# Nanobody replacements against a Rikenellaceae DUF2693 domain protein

Target, a DUF2693 domain-containing protein from Rikenellaceae (possibly one domain of it): MKRNDLQMIMRRAWTIARTTGKTFNICLVKAWSLYRLTQRMRAGVVRFAYEKADGTLRRAAGTLHEVAATIKGTGRPNDALTIRYYDVEADGWRSFKVENFVTVY

Starting nanobody (VHH): QVQLQESGGGLVQAGGSLRLSCVASGRTGSLFNMVWFRQAPGKERKFVAAIVAGSEYYAESVKGRFTISRDNAKNTVHLQMNSLKPEDTAVYYCHSRDRVTGEKYWGKGTQVTVSS

The two are predicted to dock like this:
């Protein structure tokens, strides 16, 4: 694990806490889940769920495997506010706010 | 350029099986994935199954009934369809993308018809 990864995990935990008002330890658990999600997406496709902006659940099959530099529209890195991923089922890029993450399944 | 060619479609009774094949030809070395989609009459194209980085992924509606596999050469992908239902009736398309350019490739499709 790189030092920058720890910094991003902490920034995401803070973002989730500020946005949701939940205790920091709950937010930190979610931030670690997002870190593991992005690491797994660099190795392949991961099934996960998050809430869309309209409040409905999206079940996604997302990947970052060898797509960051090559598939059109992939130039923005993930940050403390959003996770970007290529949705294999939708055949396109999607993103979600970190506080809206639900689970890997 | 890459060309994708599906085969193996046909008419089958409910509960039956079919095996689809997709052969990729041309400059295939940078293909990112091999994906099956299907499109029923009057409906949007929907994801069926994919192989990405050697791992298999399935739409919930086909999980446990369909199996995606790749032959020894990475240029051919198969879809084994068991326990077929009338709802599986569709044109099945093979799809891939170039990992370098992002260019999309689609096959012409193969018709699968499942009679009740």
């Amino acid at each position: 694990m790189k030092r920058n990864d720890l910094q991003m995990i902490m920034r995401r935990a803070w973002t989730i806490a500020r946005t949701t008002g939940k205790t920091f330890n709950i937010c930190l658990v979610k931030a670690w889940s997002l870190y593991r999600l992005t690491q797994r997406m660099r190795a392949g496709v991961v099934r996960f769920a998050y809430e869309k902006a309209d409040g409905t659940l999206r079940r996604a099959a997302g990947t970052l495997h060898e797509v960051a530099a090559t598939i059109k529209g992939t130039g923005r890195p993930n940050d403390a506010l959003t996770i970007r991923y290529y949705d294999v089922e939708a055949d396109g890029w999607r993103s979600f706010k970190v506080e809206n993450f639900v689970t890997v399944y | 350029q890459v060309q994708l060619q599906e085969s193996g479609g046909g008419l089958v009774q409910a509960g039956g099986s079919l095996r689809l094949s997709c052969v990729a030809s041309g400059r295939t070395g940078s293909l990112f994935n091999m994906v099956w989609f299907r499109q029923a009459p009057g409906k949007e194209r929907k994801f069926v199954a994919a192989i990405v980085a050697g791992s298999e992924y399935y739409a919930e509606s086909v999980k446990g009934r369909f199996t995606i596999s790749r032959d020894n050469a990475k240029n051919t992908v198969h879809l084994q369809m068991n326990s077929l239902k009338p709802e599986d009736t569709a044109v099945y398309y093979c799809h891939s993308r170039d990992r370098v350019t992002g260019e999309k490739y689609w096959g012409k499709g193969t018709q699968v018809t499942v009679s009740s």

The site spanned the target's A43–R47 stretch, the region from A61 to T70, and Y86–D91. The nanobody's CDR2 lay along the first, F32 in CDR1 touched target V67 and Y86, and CDR3 faced the acidic E66 and D91. Numbering is sequential along each chain, not an antibody scheme.

All structures and effects came from comparing computer predictions of the interface, and none was measured. Each mutant was compared with the parent, meaning the best design up to that point.

## CDR2 and CDR3 at the edges of the site

A53G removed a CDR2 methyl group that rested against target H65. This mutant outperformed the starting design in silico and became the parent. G53 only grazed A43 and H65, while nanobody Y57 gave up a hydrogen bond to the V45 backbone, formed one to R47 and settled against R47 and A61. Glycine may have given the loop room to reseat.

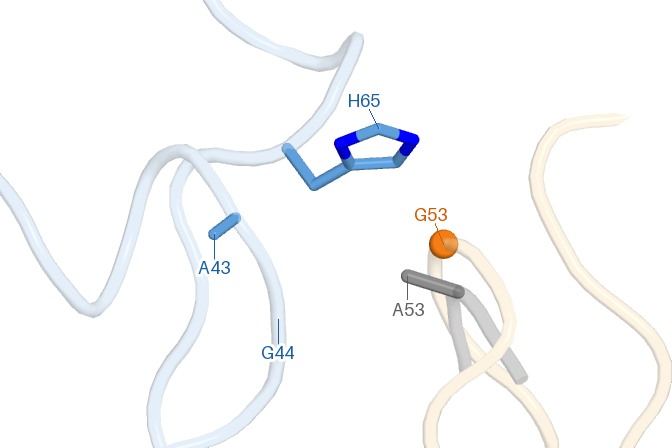
A53G near target A43, G44 and H65, with the old side chain in gray, the new one in orange and target residues in blue. Dashes in these pictures mark polar contacts in a single prediction; the description keeps to bonds found in a majority of the models.

V100Y enlarged a CDR3 residue that just brushed target A69 and T70. The replacement was predicted to be neutral, and valine stayed. The ring made equally faint contact, suggesting that this position had little surface to cover.

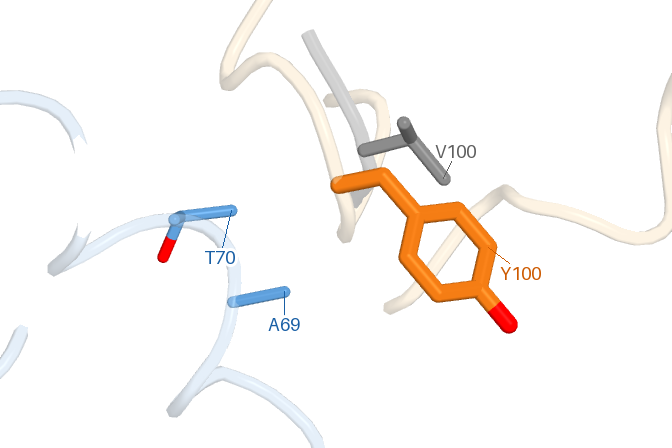
V100Y beside target A69 and T70.

S55T and R99K came together. S55 had skimmed target A43 and G44, while R99 had a salt bridge to E66 and a backbone hydrogen bond to T70. The pair gave no predicted change and was not kept. T55 met G44 and hydrogen-bonded to the V45 backbone, and K99 retained only the salt bridge. Both replacements preserved the original chemistry, which may explain the tolerance.

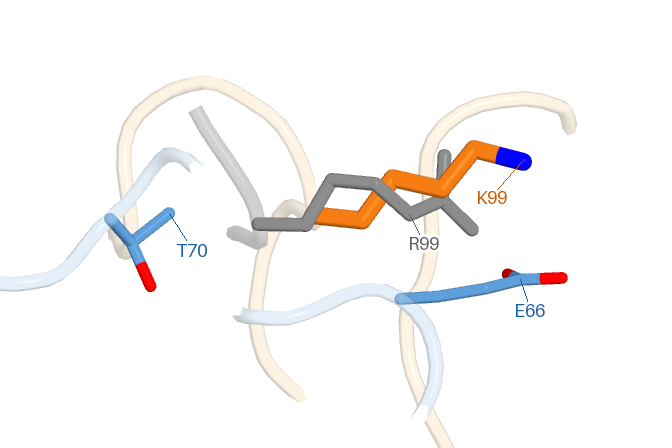
R99K with target E66 and T70.

S55T was then tried alone, adding a methyl to the serine beside target A43 and G44. It was predicted to be harmless, leaving the parent unchanged. Threonine lay against G44 and V45, so the extra carbon apparently fitted without adding much.

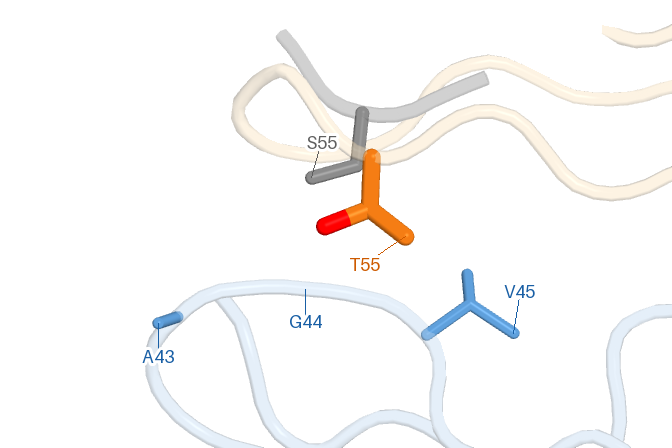
S55T near target A43, G44 and V45.

G53R put a long, charged side chain where glycine had hardly reached target A43 and H65. The result was a predicted loss. Arginine leaned on H65 and hydrogen-bonded to it, so the contacts alone did not explain this. Since alanine also trailed glycine, the loop may have preferred having no side chain here.

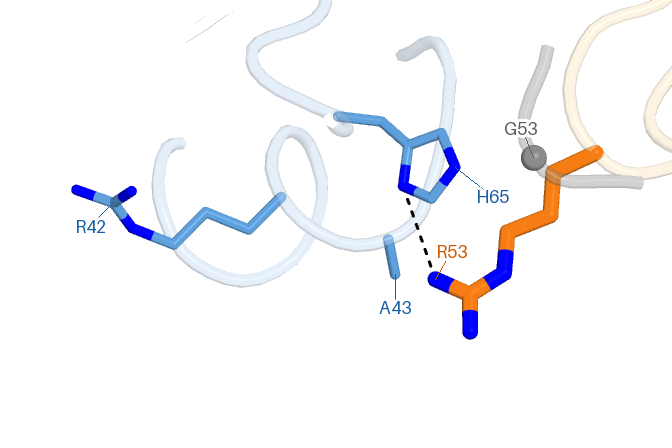
G53R near target R42, A43 and H65.

## CDR1 and CDR3 around target Y86

F32W expanded the CDR1 ring that sat against target V67 and Y86. A predicted gain followed, and this mutant became the parent. Tryptophan kept those contacts, reached T63 and E66, and hydrogen-bonded to the H65 backbone. The indole probably suited this patch by combining a broad nonpolar face with an NH donor.

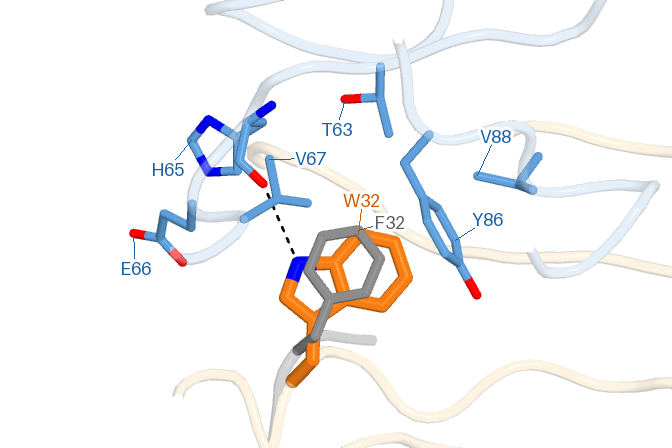
F32W among target T63, H65, E66, V67, Y86 and V88.

G53P was combined with R97Y. G53 had only light contact with target A43 and H65, whereas R97 lay against Y86, hydrogen-bonded to it and to the D91 backbone, and formed a salt bridge with D91. The mutant underperformed badly in silico. It could not be placed reliably on the target, so there were no contacts to interpret, and the pairing left the responsible replacement unclear.

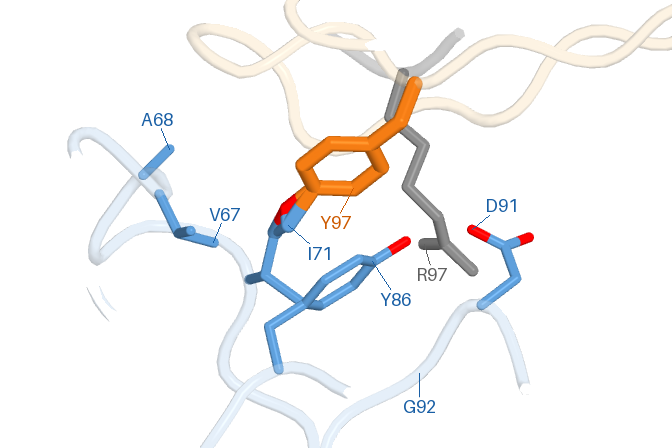
R97Y with target V67, A68, Y86 and D91.

R97S alone shortened the arginine that linked target Y86 and D91. This was predicted to be strongly deleterious. Serine scarcely reached either residue. Nanobody K104 drew closer to D91, but W32 lost its H65 hydrogen bond and E66 contact, and V52 left G44. A side chain too short to cover Y86 seemed to unsettle the wider interface.

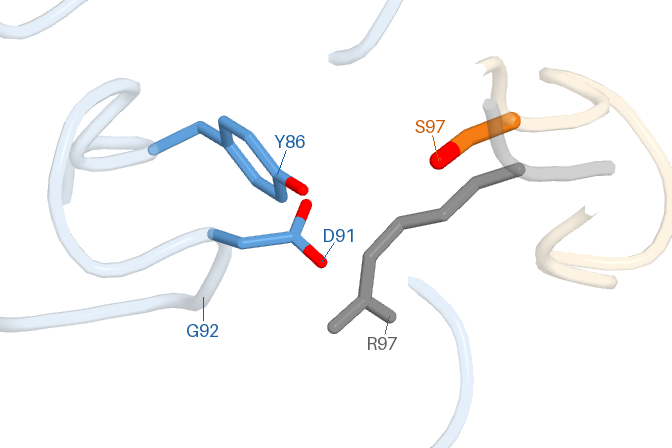
R97S near target Y86, D91 and G92.

## CDR2 along target V45 and R47

Y57V was paired with R99K. Y57 had spread over target V45, R47, A61, V88 and E89, hydrogen-bonding to R47 and E89, while R99 in this parent rested against E66. Together the replacements were predicted to be beneficial, and both entered the parent.

V57 touched only V45 and R47, and K99 formed a salt bridge with E66. Nanobody S55 and K104 gained hydrogen bonds to the backbones of V45 and D91, respectively, while R97 lost its own to D91. Valine, which favors extended backbones, may have helped CDR2 align with the target. Lysine's earlier neutral showing hinted at that, but neither replacement was tested alone.

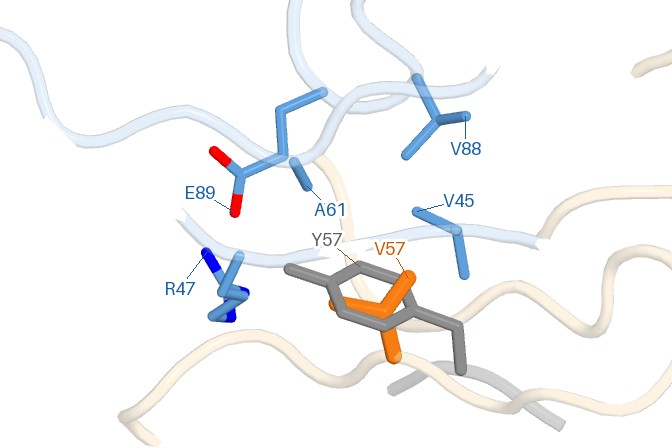
Y57V with target V45, R47, A61, V88 and E89.

S55A removed the hydroxyl from a serine now hydrogen-bonded to the target's V45 backbone. The replacement was predicted to be harmful. Alanine kept only a faint contact with V45, and the missing hydrogen bond was the likely cost.

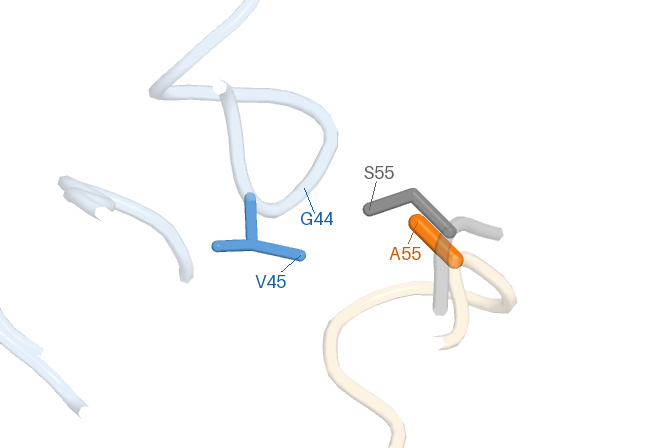
S55A beside target G44 and V45.

## CDR3 facing target Y86 and D91

R97Y was tried by itself, replacing the arginine that contacted and hydrogen-bonded to target Y86 and paired with D91. It came out level with the parent in silico, and arginine was retained. Tyrosine lay against A68 and Y86, while nanobody W32 picked up V88. Aromatic contact apparently made up for the salt bridge. This cast suspicion on G53P in the earlier pair, although the parent had since changed.

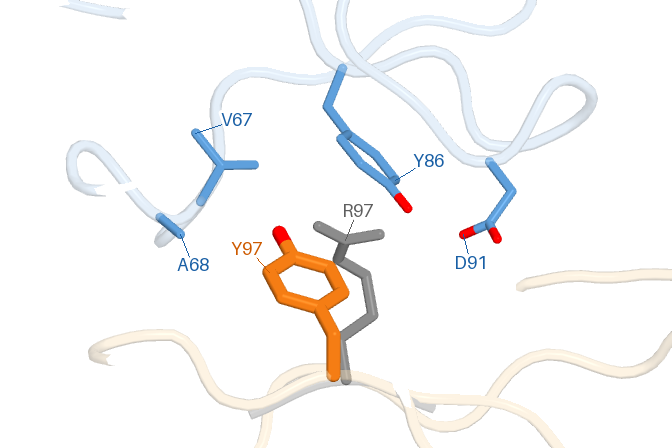
R97Y near target V67, A68, Y86 and D91.

K104R exchanged the lysine that lay along target D91, forming a salt bridge with it and a hydrogen bond to its backbone. The mutant was predicted to be neutral and was not adopted. Arginine preserved both bonds, and nanobody R97 regained its hydrogen bond to that backbone. Either positive side chain seemed adequate.

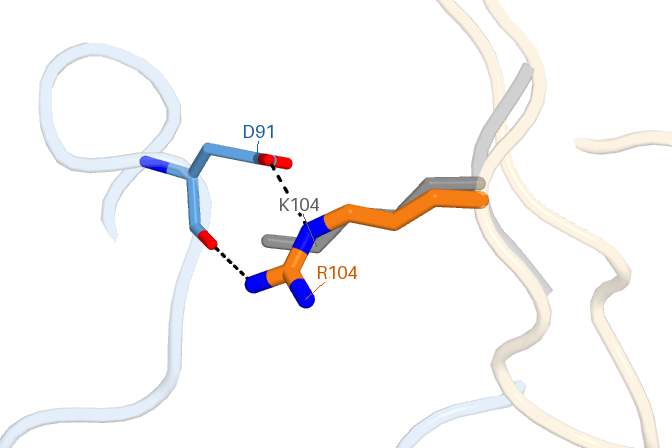
K104R with target D91.

D98L made a hydrophobic residue of an aspartate that only brushed target T70. Neither gain nor loss was predicted, so aspartate stayed. Leucine found no lasting partner on the target, probably leaving its bulk unused. Elsewhere, nanobody W32 gained contact with V88 and R97 lost its hydrogen bond to Y86.

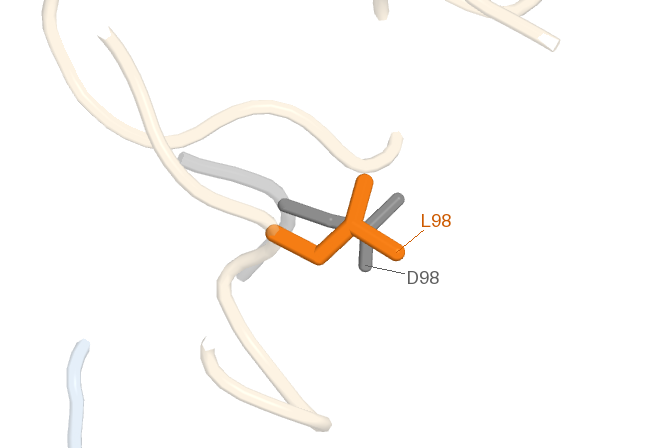
D98L, with no target residue close enough to be drawn.

## The central aromatic and the flanking loops

W32Y shrank the ring that covered target T63, E66, V67 and Y86 and hydrogen-bonded to the H65 backbone. It underperformed the parent in silico. Tyrosine retained that bond and most contacts but missed T63, as phenylalanine had. Tryptophan's advantage therefore seemed to involve its reach as well as its hydrogen bond.

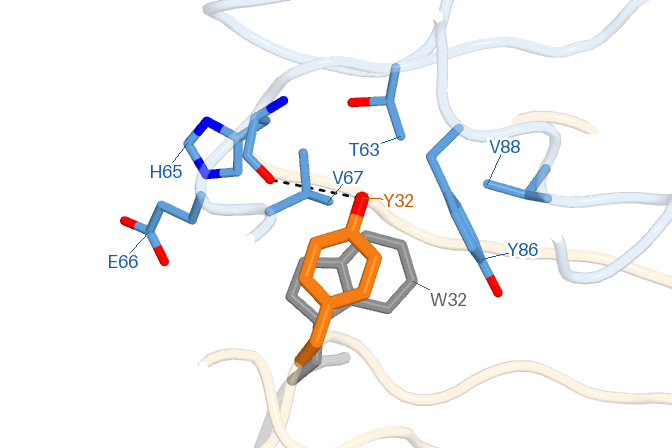
W32Y among target T63, H65, E66, V67, Y86 and V88.

S55L and R97N replaced the serine bonded to the target's V45 backbone and the arginine spanning Y86 and D91. A large loss was predicted. L55 touched G44 without the hydrogen bond, and N97 bonded to D91 but missed Y86. Nanobody V52 shifted from G44 and H65 toward V88, and V57 lost R47. Either replacement could have contributed, since each removed an apparently useful interaction.

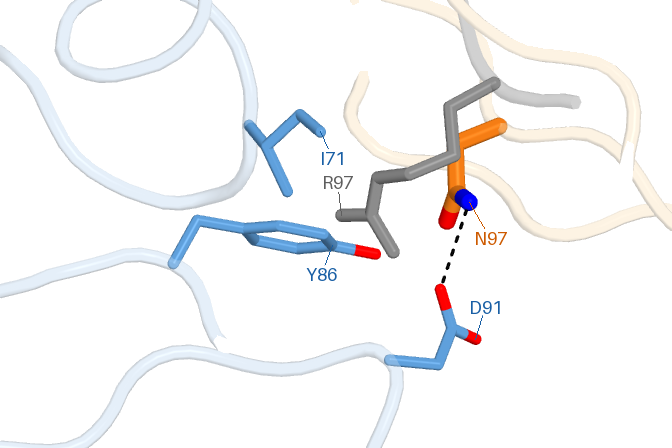
R97N near target I71, Y86 and D91.

S55P put a rigid ring in place of the serine that hydrogen-bonded to target V45. This was predicted to be deleterious. Proline made no stable target contact, while nanobody V52 lost G44 and V57 lost R47. With no hydroxyl or backbone NH to donate, it probably loosened this side of CDR2.

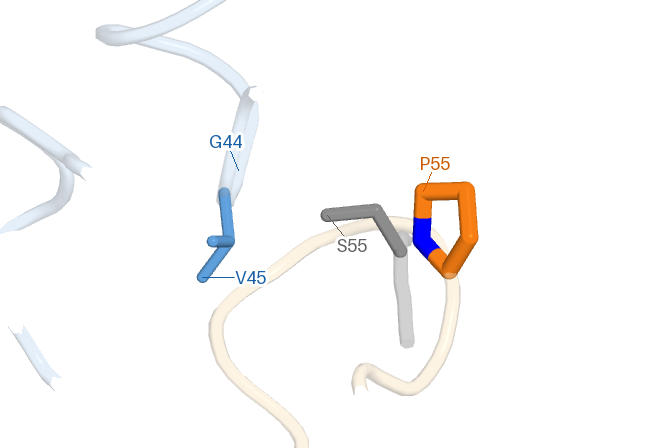
S55P near target G44 and V45.

V52I lengthened a CDR2 valine nestled among target G44, V45, T63 and H65. It matched the parent in silico and was not carried forward. Isoleucine kept those contacts and reached V88, suggesting that valine already filled the space well enough.

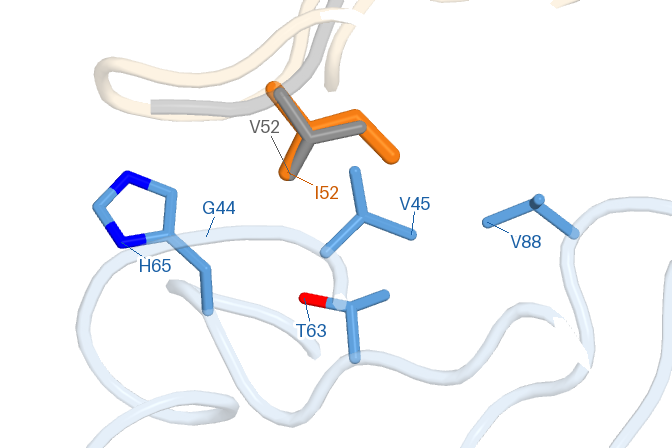
V52I among target G44, V45, T63, H65 and V88.

K99D reversed the charge of the lysine paired with target E66. The reversal was predicted to be harmful. Aspartate sat close to the glutamate, most likely turning attraction into repulsion.

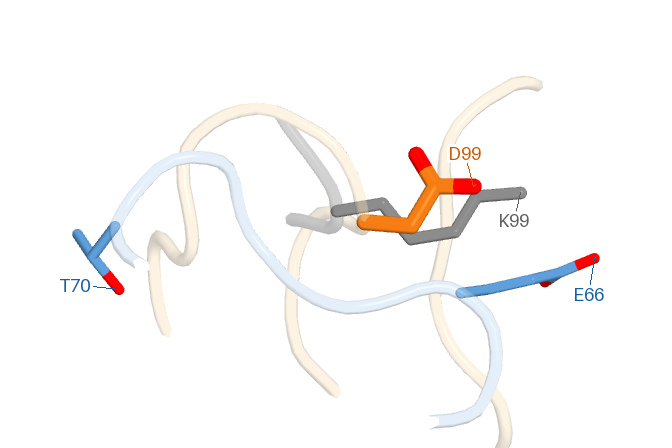
K99D with target E66 and T70.

S55F and R97V put hydrophobic residues in place of the serine bonded to target V45 and the arginine engaging Y86 and D91. The combination brought a predicted loss. F55 rested against A43 and G44 without the hydrogen bond, and V97 hardly reached Y86 or D91. Nanobody V52 lost G44 and H65, and V57 lost R47. Both changes were plausible causes, and their effects could not be separated.

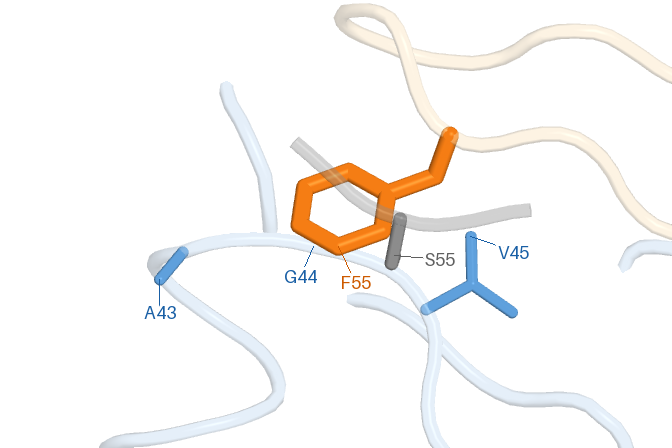
S55F near target A43, G44 and V45.

## The whole interface

The best design carried F32W, A53G, Y57V and R99K. It far outperformed the starting nanobody in silico, and its interface was predicted with confidence.

Final sequence: QVQLQESGGGLVQAGGSLRLSCVASGRTGSLWNMVWFRQAPGKERKFVAAIVGGSEVYAESVKGRFTISRDNAKNTVHLQMNSLKPEDTAVYYCHSRDKVTGEKYWGKGTQVTVSS

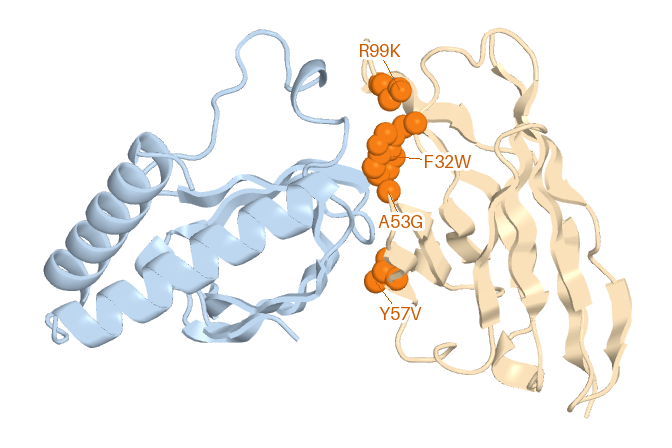
The final complex, with the target in pale blue, the nanobody in pale orange and side chains that differ from the start as orange spheres.

The predictions favored a broad aromatic at nanobody position 32, with tryptophan spanning target T63, E66, V67 and Y86. In CDR2 they favored valine or isoleucine at 52, glycine at 53 and a small hydroxyl residue at 55 to bond with the V45 backbone. Valine at 57 suited V45 and R47, at least alongside K99.

In CDR3, position 97 appeared to need enough size to cover target Y86, which arginine and tyrosine both supplied. Lysine or arginine suited 99, opposite E66, and 104, opposite D91. Nanobody F47 against V88 and E89, Y58 bonding through its backbone to R47, and H95 against D91 completed the interface but were never varied.

The predictions argued against a smaller ring at 32, arginine or probably proline at 53, loss of the hydroxyl at 55, short side chains at 97 and negative charge at 99. Added hydrophobic bulk at 98 or 100 brought no predicted benefit.